Substitutions in a minibinder against an archaeal thioredoxin-like protein

The target is a thioredoxin-like fold domain-containing protein from Archaea, possibly a single domain of it.

Target sequence: MRHKFEIFSGGCELCKKAIETLKDNISEKHEIVEYSLKSPIQEEIQEKIKKYDINVVPSIIVDEEHKYTGILKSEEIKKIIEDS

Starting binder sequence: NSPEERRKKENKVRQMVIFISALFQEPSKMRELKRKLRRLGTKSSRKLVRILDKLLRKGGFTKEVRELAKREARRYFSLEELRELMEILSEVLQ

Co-folded model of the target and the binder:
Amino acid sequence: MRHKFEIFSGGCELCKKAIETLKDNISEKHEIVEYSLKSPIQEEIQEKIKKYDINVVPSIIVDEEHKYTGILKSEEIKKIIEDS
Amino acid sequence: NSPEERRKKENKVRQMVIFISALFQEPSKMRELKRKLRRLGTKSSRKLVRILDKLLRKGGFTKEVRELAKREARRYFSLEELRELMEILSEVLQ
């Protein structure tokens, strides 16, 4: 099944590592959308921040439903891809 | 004071707290931010330094700390001050 990963990033090293880990562990069939947060934040991204109740970076939303803070580990990513 | 203006301010408060969460992961950038704010010397920049120090004394960026950050930012900054401070936070994180 194809999954969508939305990642909210503040440009920090932890955010960069979170993006790298995700890219290293998922195939190209899955969608990754990166929101690089800079002031001023675009209206579209502000709406996503409110919708998902984002309060920290990095944050990852899977399939517009499940929120993870920090880095999704390889083990967690494999479970998401295999179990759905 | 319209509902729309209150909503805009609350959005900026959340955005500031998100940038602070990134700075908690970057101690050298947090130190750089505090140096910049002290040099700027405005009332709002000094208030932000005091808020950051209060948050750092709590330790990590827990749920308690981020809720405290929201309350402090909401209490002490106007929407315009939030916009100005956000530019500085964003610049330091680049």

All structures and outcomes here are computed predictions, with no experimental confirmation.

The first variant changes binder Glu26 to Lys and Gln94 to Trp. Glu26 lies against target Cys12 and Glu13, hydrogen bonding to the latter's backbone, while Gln94 touches target Lys38. Is it predicted to bind more tightly than the parent, meaning the best design so far? No, much more weakly. It has no reliable placement on the target, and neither loop substitution can be blamed alone.

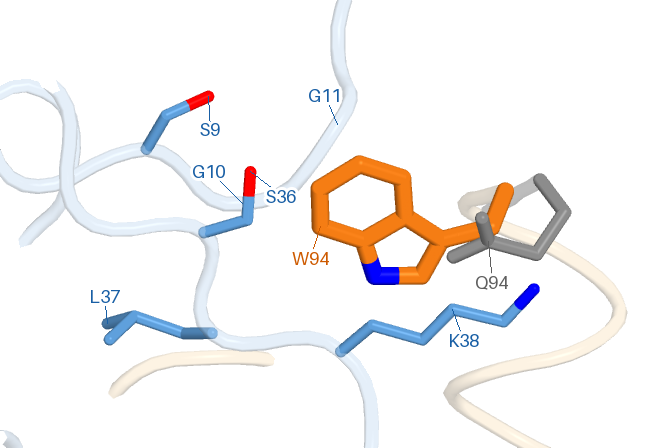
Gln94 to Trp near target Gly10, Leu37 and Lys38, with the old side chain gray, the new one orange and target residues blue. Only one of the repeated predictions is pictured each time, with dashes for its possible hydrogen bonds; the text counts only contacts that most of the models share.

Binder Ala22, in helix 1, rests on target Cys12. Gain, loss or no change from Ala22 to Ile? A large predicted loss. Isoleucine meets target Gly10 and Val57 instead, and binder Arg14 loses its hydrogen bond to the target backbone. The branched side chain probably crowds the helix out of position.

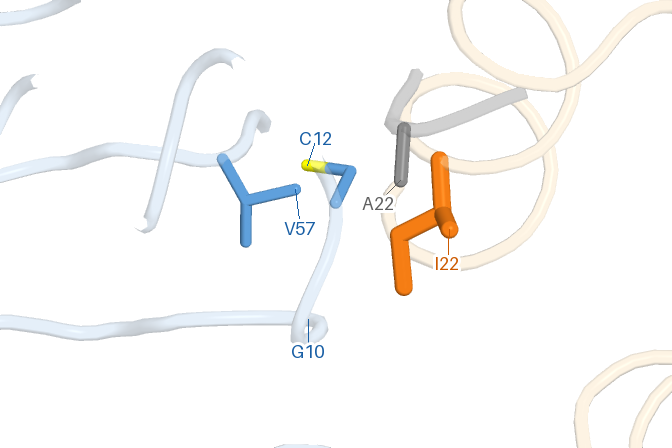
Ala22 to Ile beside target Gly10, Cys12 and Val57.

Binder Phe19, also in helix 1, leans on target Leu37 and Lys38. Is Phe19 to Met better, worse or the same for predicted binding? Far worse. Methionine keeps only target Leu37, suggesting that a flexible chain cannot replace the broad aromatic ring.

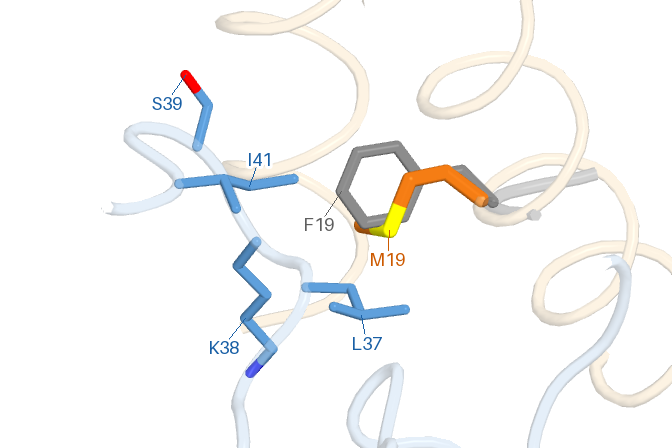
Phe19 to Met with target Leu37, Lys38, Ser39 and Ile41.

In helix 5, binder Ser90 hydrogen bonds to the backbone of target Ser39. Does Ser90 to Asp improve predicted binding? No, it makes it much worse. No dependable complex emerges, though a charged carboxylate may be a poor substitute for a small hydroxyl so near the backbone.

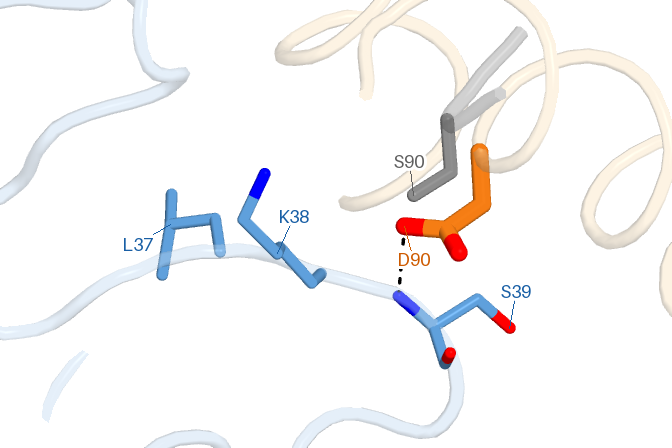
Ser90 to Asp near target Leu37, Lys38 and Ser39.

Binder Ser21, in helix 1, touches target Val56 and hydrogen bonds to the backbone of target Val57; binder Lys29, in helix 2, grazes target Gly11. Do Ser21 to Asn and Lys29 to Gln push predicted affinity up or down? Sharply down. Asn21 keeps serine's contacts, but Gln29 has no lasting partner, and binder Ile18, Phe61 and Met86 lose packing. The larger Asn21 may wedge the surfaces apart, although the substitutions cannot be separated.

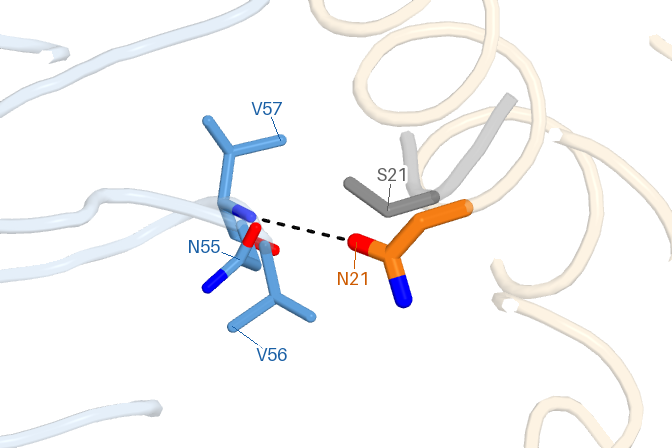
Ser21 to Asn beside target Asn55, Val56 and Val57.

From helix 1, binder Arg14 lies along target Ile49, forms a salt bridge with target Asp53, and hydrogen bonds to target Asn55 and the Ile54 backbone. Is the Arg14 to Met variant expected to bind more tightly? No, far more weakly. Methionine only brushes target Asn55, and presumably lacks the charge and hydrogen bond donors this site needs.

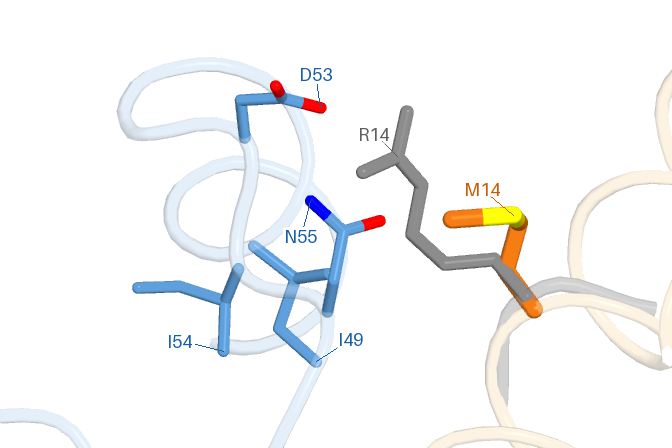
Arg14 to Met among target Ile49, Asp53, Ile54 and Asn55.

Binder Ala22 sits against target Cys12, while binder Glu91, in helix 5, has no consistent partner. Gain, loss or no change from Ala22 to Gly with Glu91 to Asp? A predicted gain, and this variant replaces the start as parent. Gly22 lightly touches target Cys12 and Val57, and Asp91 grazes target Lys38. Binder Phe19 now reaches target Ser39, and binder Leu93 and Gln94 reach target Gly10. Removing a methyl may let the binder settle closer, consistent with isoleucine's result, but Asp91 could also contribute.

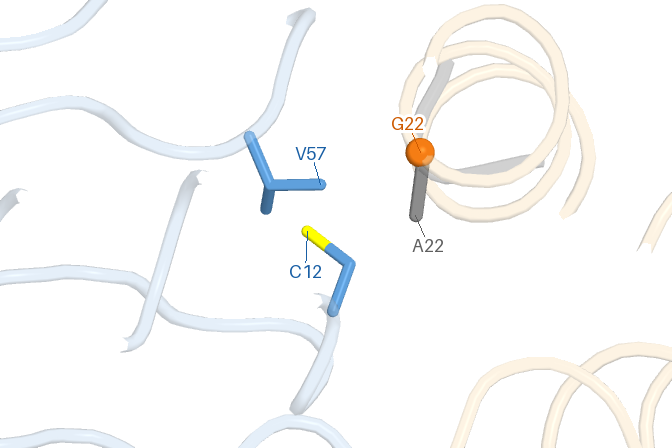
Ala22 to Gly with target Cys12 and Val57.

In this parent, binder Gln15 of helix 1 rests on target Ile41. Is Gln15 to Asn better, worse or the same? Predicted binding is better, and the substitution is carried forward. Asn15 keeps that contact and hydrogen bonds to target Gln46, as glutamine did in the starting design; binder Asn11 also meets that residue. The shorter amide seems to fit the present spacing better.

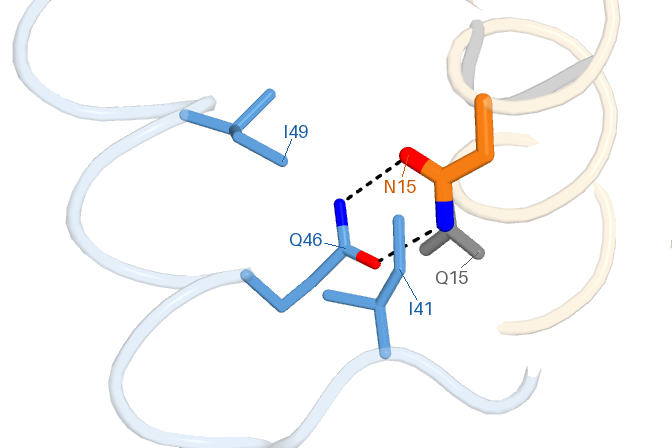
Gln15 to Asn near target Ile41, Gln46 and Ile49.

Binder Met86, in helix 5, only skims target Ser39. Does Met86 to Asn improve predicted binding? Yes, and this variant becomes the parent. Asn86 touches the same residue just as lightly, while binder Ser90 gains target Lys38 and binder Arg66 leaves target Asn55. These contacts do not clearly explain the gain.

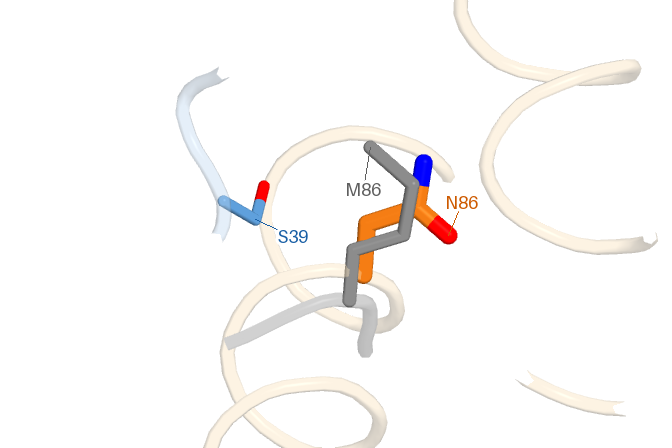
Met86 to Asn beside target Ser39.

Binder Asn11, in helix 1, lies against target Gln46. Does Asn11 to Thr push predicted affinity up or down? Neither, it seems, so Asn11 stays. Threonine holds the same contact, although binder Arg7 loses both a salt bridge to target Glu43 and a potentially repulsive approach to target Lys50. Those changes may cancel.

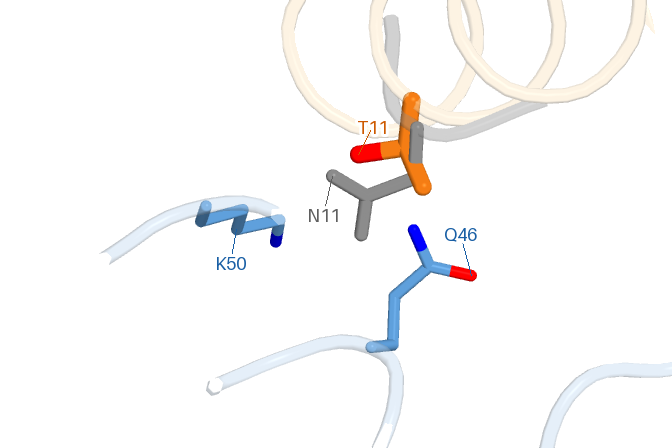
Asn11 to Thr with target Gln46 and Lys50.

Binder Phe19 now covers target Leu37, Ser39 and Ile41. Is the Phe19 to Asp variant predicted to bind more tightly than the parent? No, far more weakly. Its position on the target becomes uncertain, plausibly because a short, charged group is costly to bury against a largely hydrophobic patch.

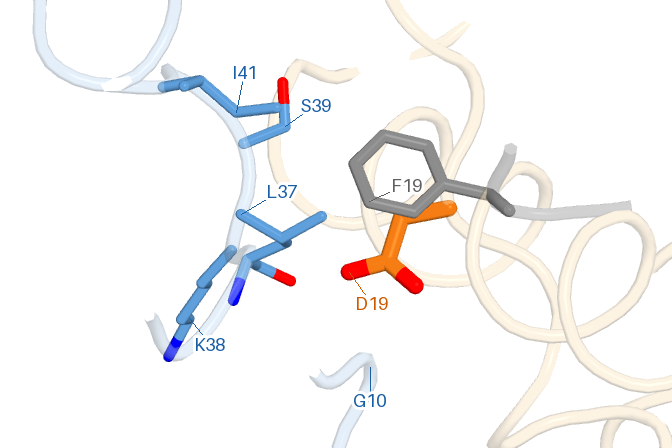
Phe19 to Asp, overlaid on the parent's pose, near target Leu37, Ser39 and Ile41.

That leaves binder Phe19 on the same patch. Gain, loss or no change from Phe19 to Leu? A predicted loss, though milder than with aspartate. Leucine makes only glancing contact with target Leu37. Together with methionine's result, this suggests that the ring's size and flat shape matter as well as its hydrophobicity.

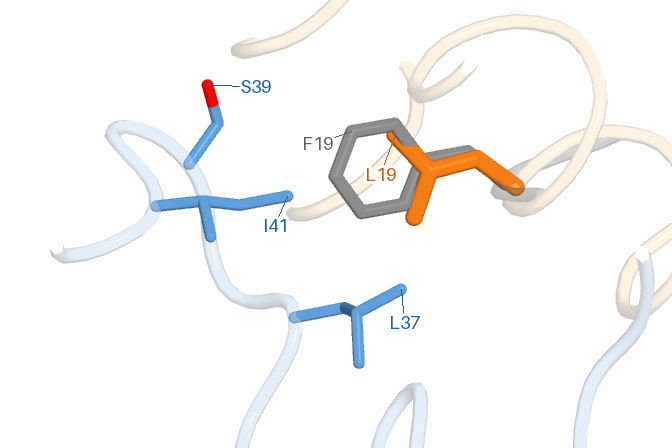
Phe19 to Leu with target Leu37, Ser39 and Ile41.

The binder's terminal Gln94 hydrogen bonds to the backbones of target Gly10 and Leu37. Is Gln94 to Asn better, worse or the same for predicted binding? About the same, so the parent stands. Asn94 preserves those bonds and touches target Lys38, while binder Ile18 and Leu93 lose some packing. Either amide apparently serves.

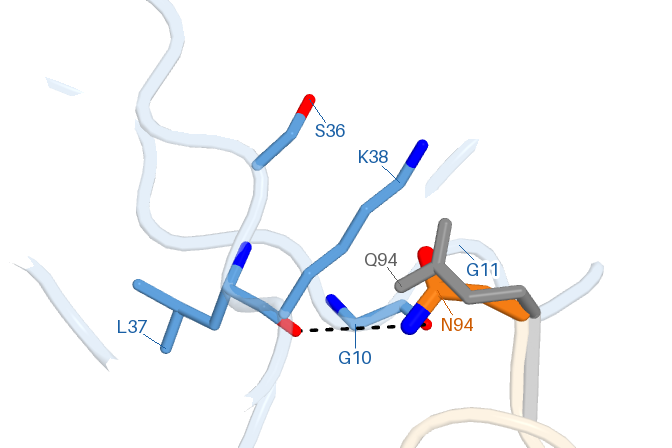
Gln94 to Asn near target Gly10, Leu37 and Lys38.

Binder Asn86 makes only faint contact with target Ser39. Does Asn86 to His improve predicted binding? No, it makes it far worse. Histidine hydrogen bonds to the backbone of target Leu37 and presses on target Ser39 and Ile41, yet binder Ile18 loses target Ile49 and binder Phe19 loses target Ser39. The ring probably gains its contacts at the expense of helix 1.

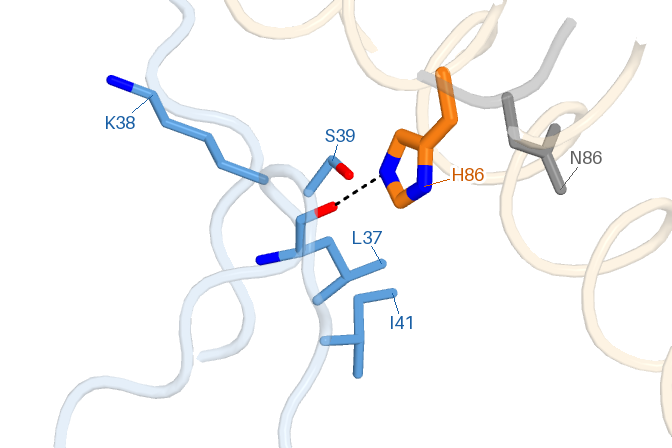
Asn86 to His beside target Leu37, Ser39 and Ile41.

Binder Ser90 nestles against target Lys38 and Ser39, bonding to the latter's backbone. Does Ser90 to Glu push predicted affinity up or down? Steeply down. Glutamate keeps these contacts and adds a hydrogen bond to target Ser39, but binder Phe19 loses target Ser39 and Ile41. As with aspartate, a larger, acidic side chain seems ill suited to this close approach.

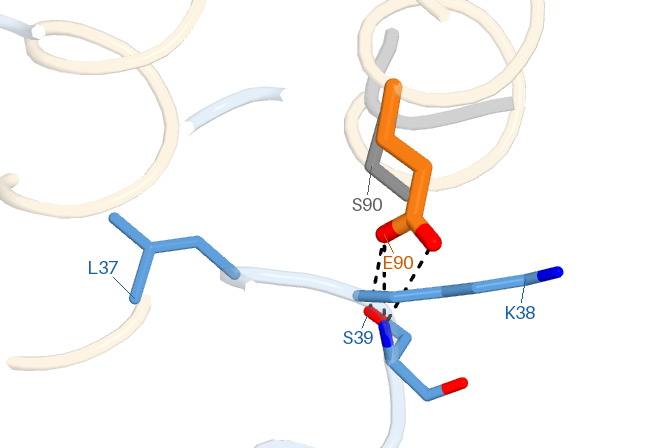
Ser90 to Glu with target Leu37, Lys38 and Ser39.

Binder Gln94 still bonds to the target backbone at Gly10 and Leu37. Is the Gln94 to Lys variant expected to bind more tightly? No, predicted binding is essentially unchanged, and glutamine stays. Lysine merely brushes target Gly10, Gly11 and Lys38, while binder Glu26 gains a hydrogen bond to the backbone of target Leu14. Either that compensates or the terminal bonds may matter little.

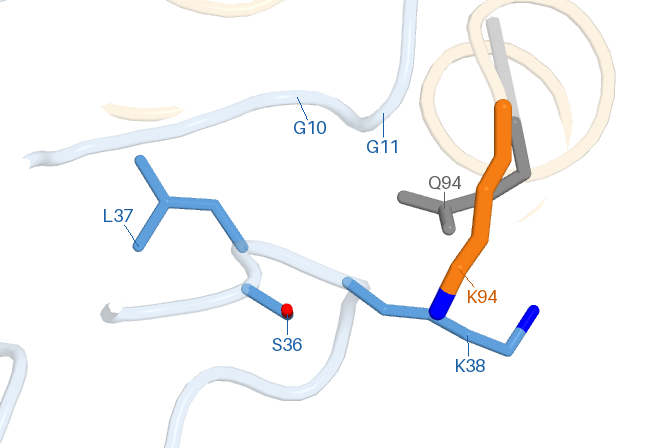
Gln94 to Lys near target Gly10, Gly11, Leu37 and Lys38.

Binder Ser21 touches target Val56 and bonds to the target's Val57 backbone, while binder Asn86 skims target Ser39. Gain, loss or no change from Ser21 to Ala with Asn86 to Tyr? A large predicted loss. Alanine gives up the hydrogen bond, and tyrosine makes the contacts histidine made, again with packing lost at binder Ile18 and Phe19. The missing hydroxyl, the bulky ring or both could be responsible.

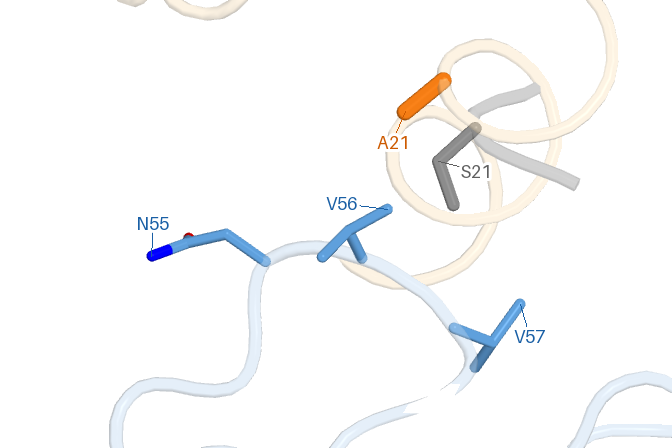
Ser21 to Ala beside target Asn55, Val56 and Val57.

Binder Lys29 just reaches target Gly11 and Cys12. Is Lys29 to Arg better, worse or the same for predicted binding? About the same, so lysine remains. Arginine forms a salt bridge with target Glu13 but also approaches target Lys16, and the repulsion may offset the attraction.

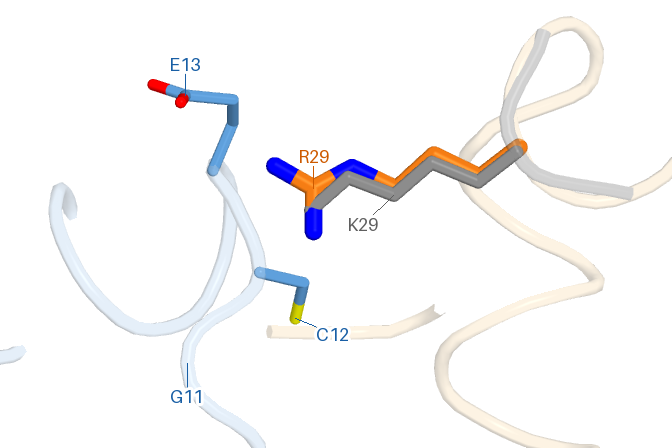
Lys29 to Arg with target Gly11, Cys12 and Glu13.

The best design overall carries Gln15 to Asn, Ala22 to Gly, Met86 to Asn and Glu91 to Asp. Its interface is modelled with confidence, and it is predicted to bind far better than the start.

Final binder sequence: NSPEERRKKENKVRNMVIFISGLFQEPSKMRELKRKLRRLGTKSSRKLVRILDKLLRKGGFTKEVRELAKREARRYFSLEELRELNEILSDVLQ

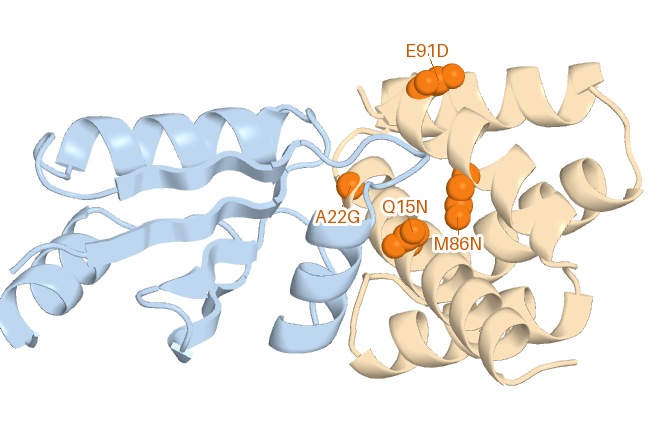
The whole final complex, with the target pale blue, the binder pale orange and side chains that differ from the start as orange spheres.

The predictions favor a binder whose helix 1 sits close against this target. They favor Arg14 for the polar network at target Asp53 through Asn55, a short amide at binder position 15 for target Gln46, and aromatic Phe19 over target Leu37 and Ile41. Binder Ile18, never varied, supplies hydrophobic contact with target Ile49, Ile54 and Val57. Binder Ser21 and Glu26 bond to the target backbone and Gly22 leaves room, though these residues are compared with alternatives only in paired substitutions.

In binder helix 5, the predictions favor small polar Asn86 and Ser90 near target Ser39, with Asp91 forming a salt bridge to target Lys38 in the final model. Binder positions 11, 29 and 94 tolerate the single substitutions tried. The changes to avoid in the binder are bulk at 22, rings at 86, acids at 90, and loss of Arg14 or Phe19. New contacts appear to be a poor trade when they disturb the packing of helix 1.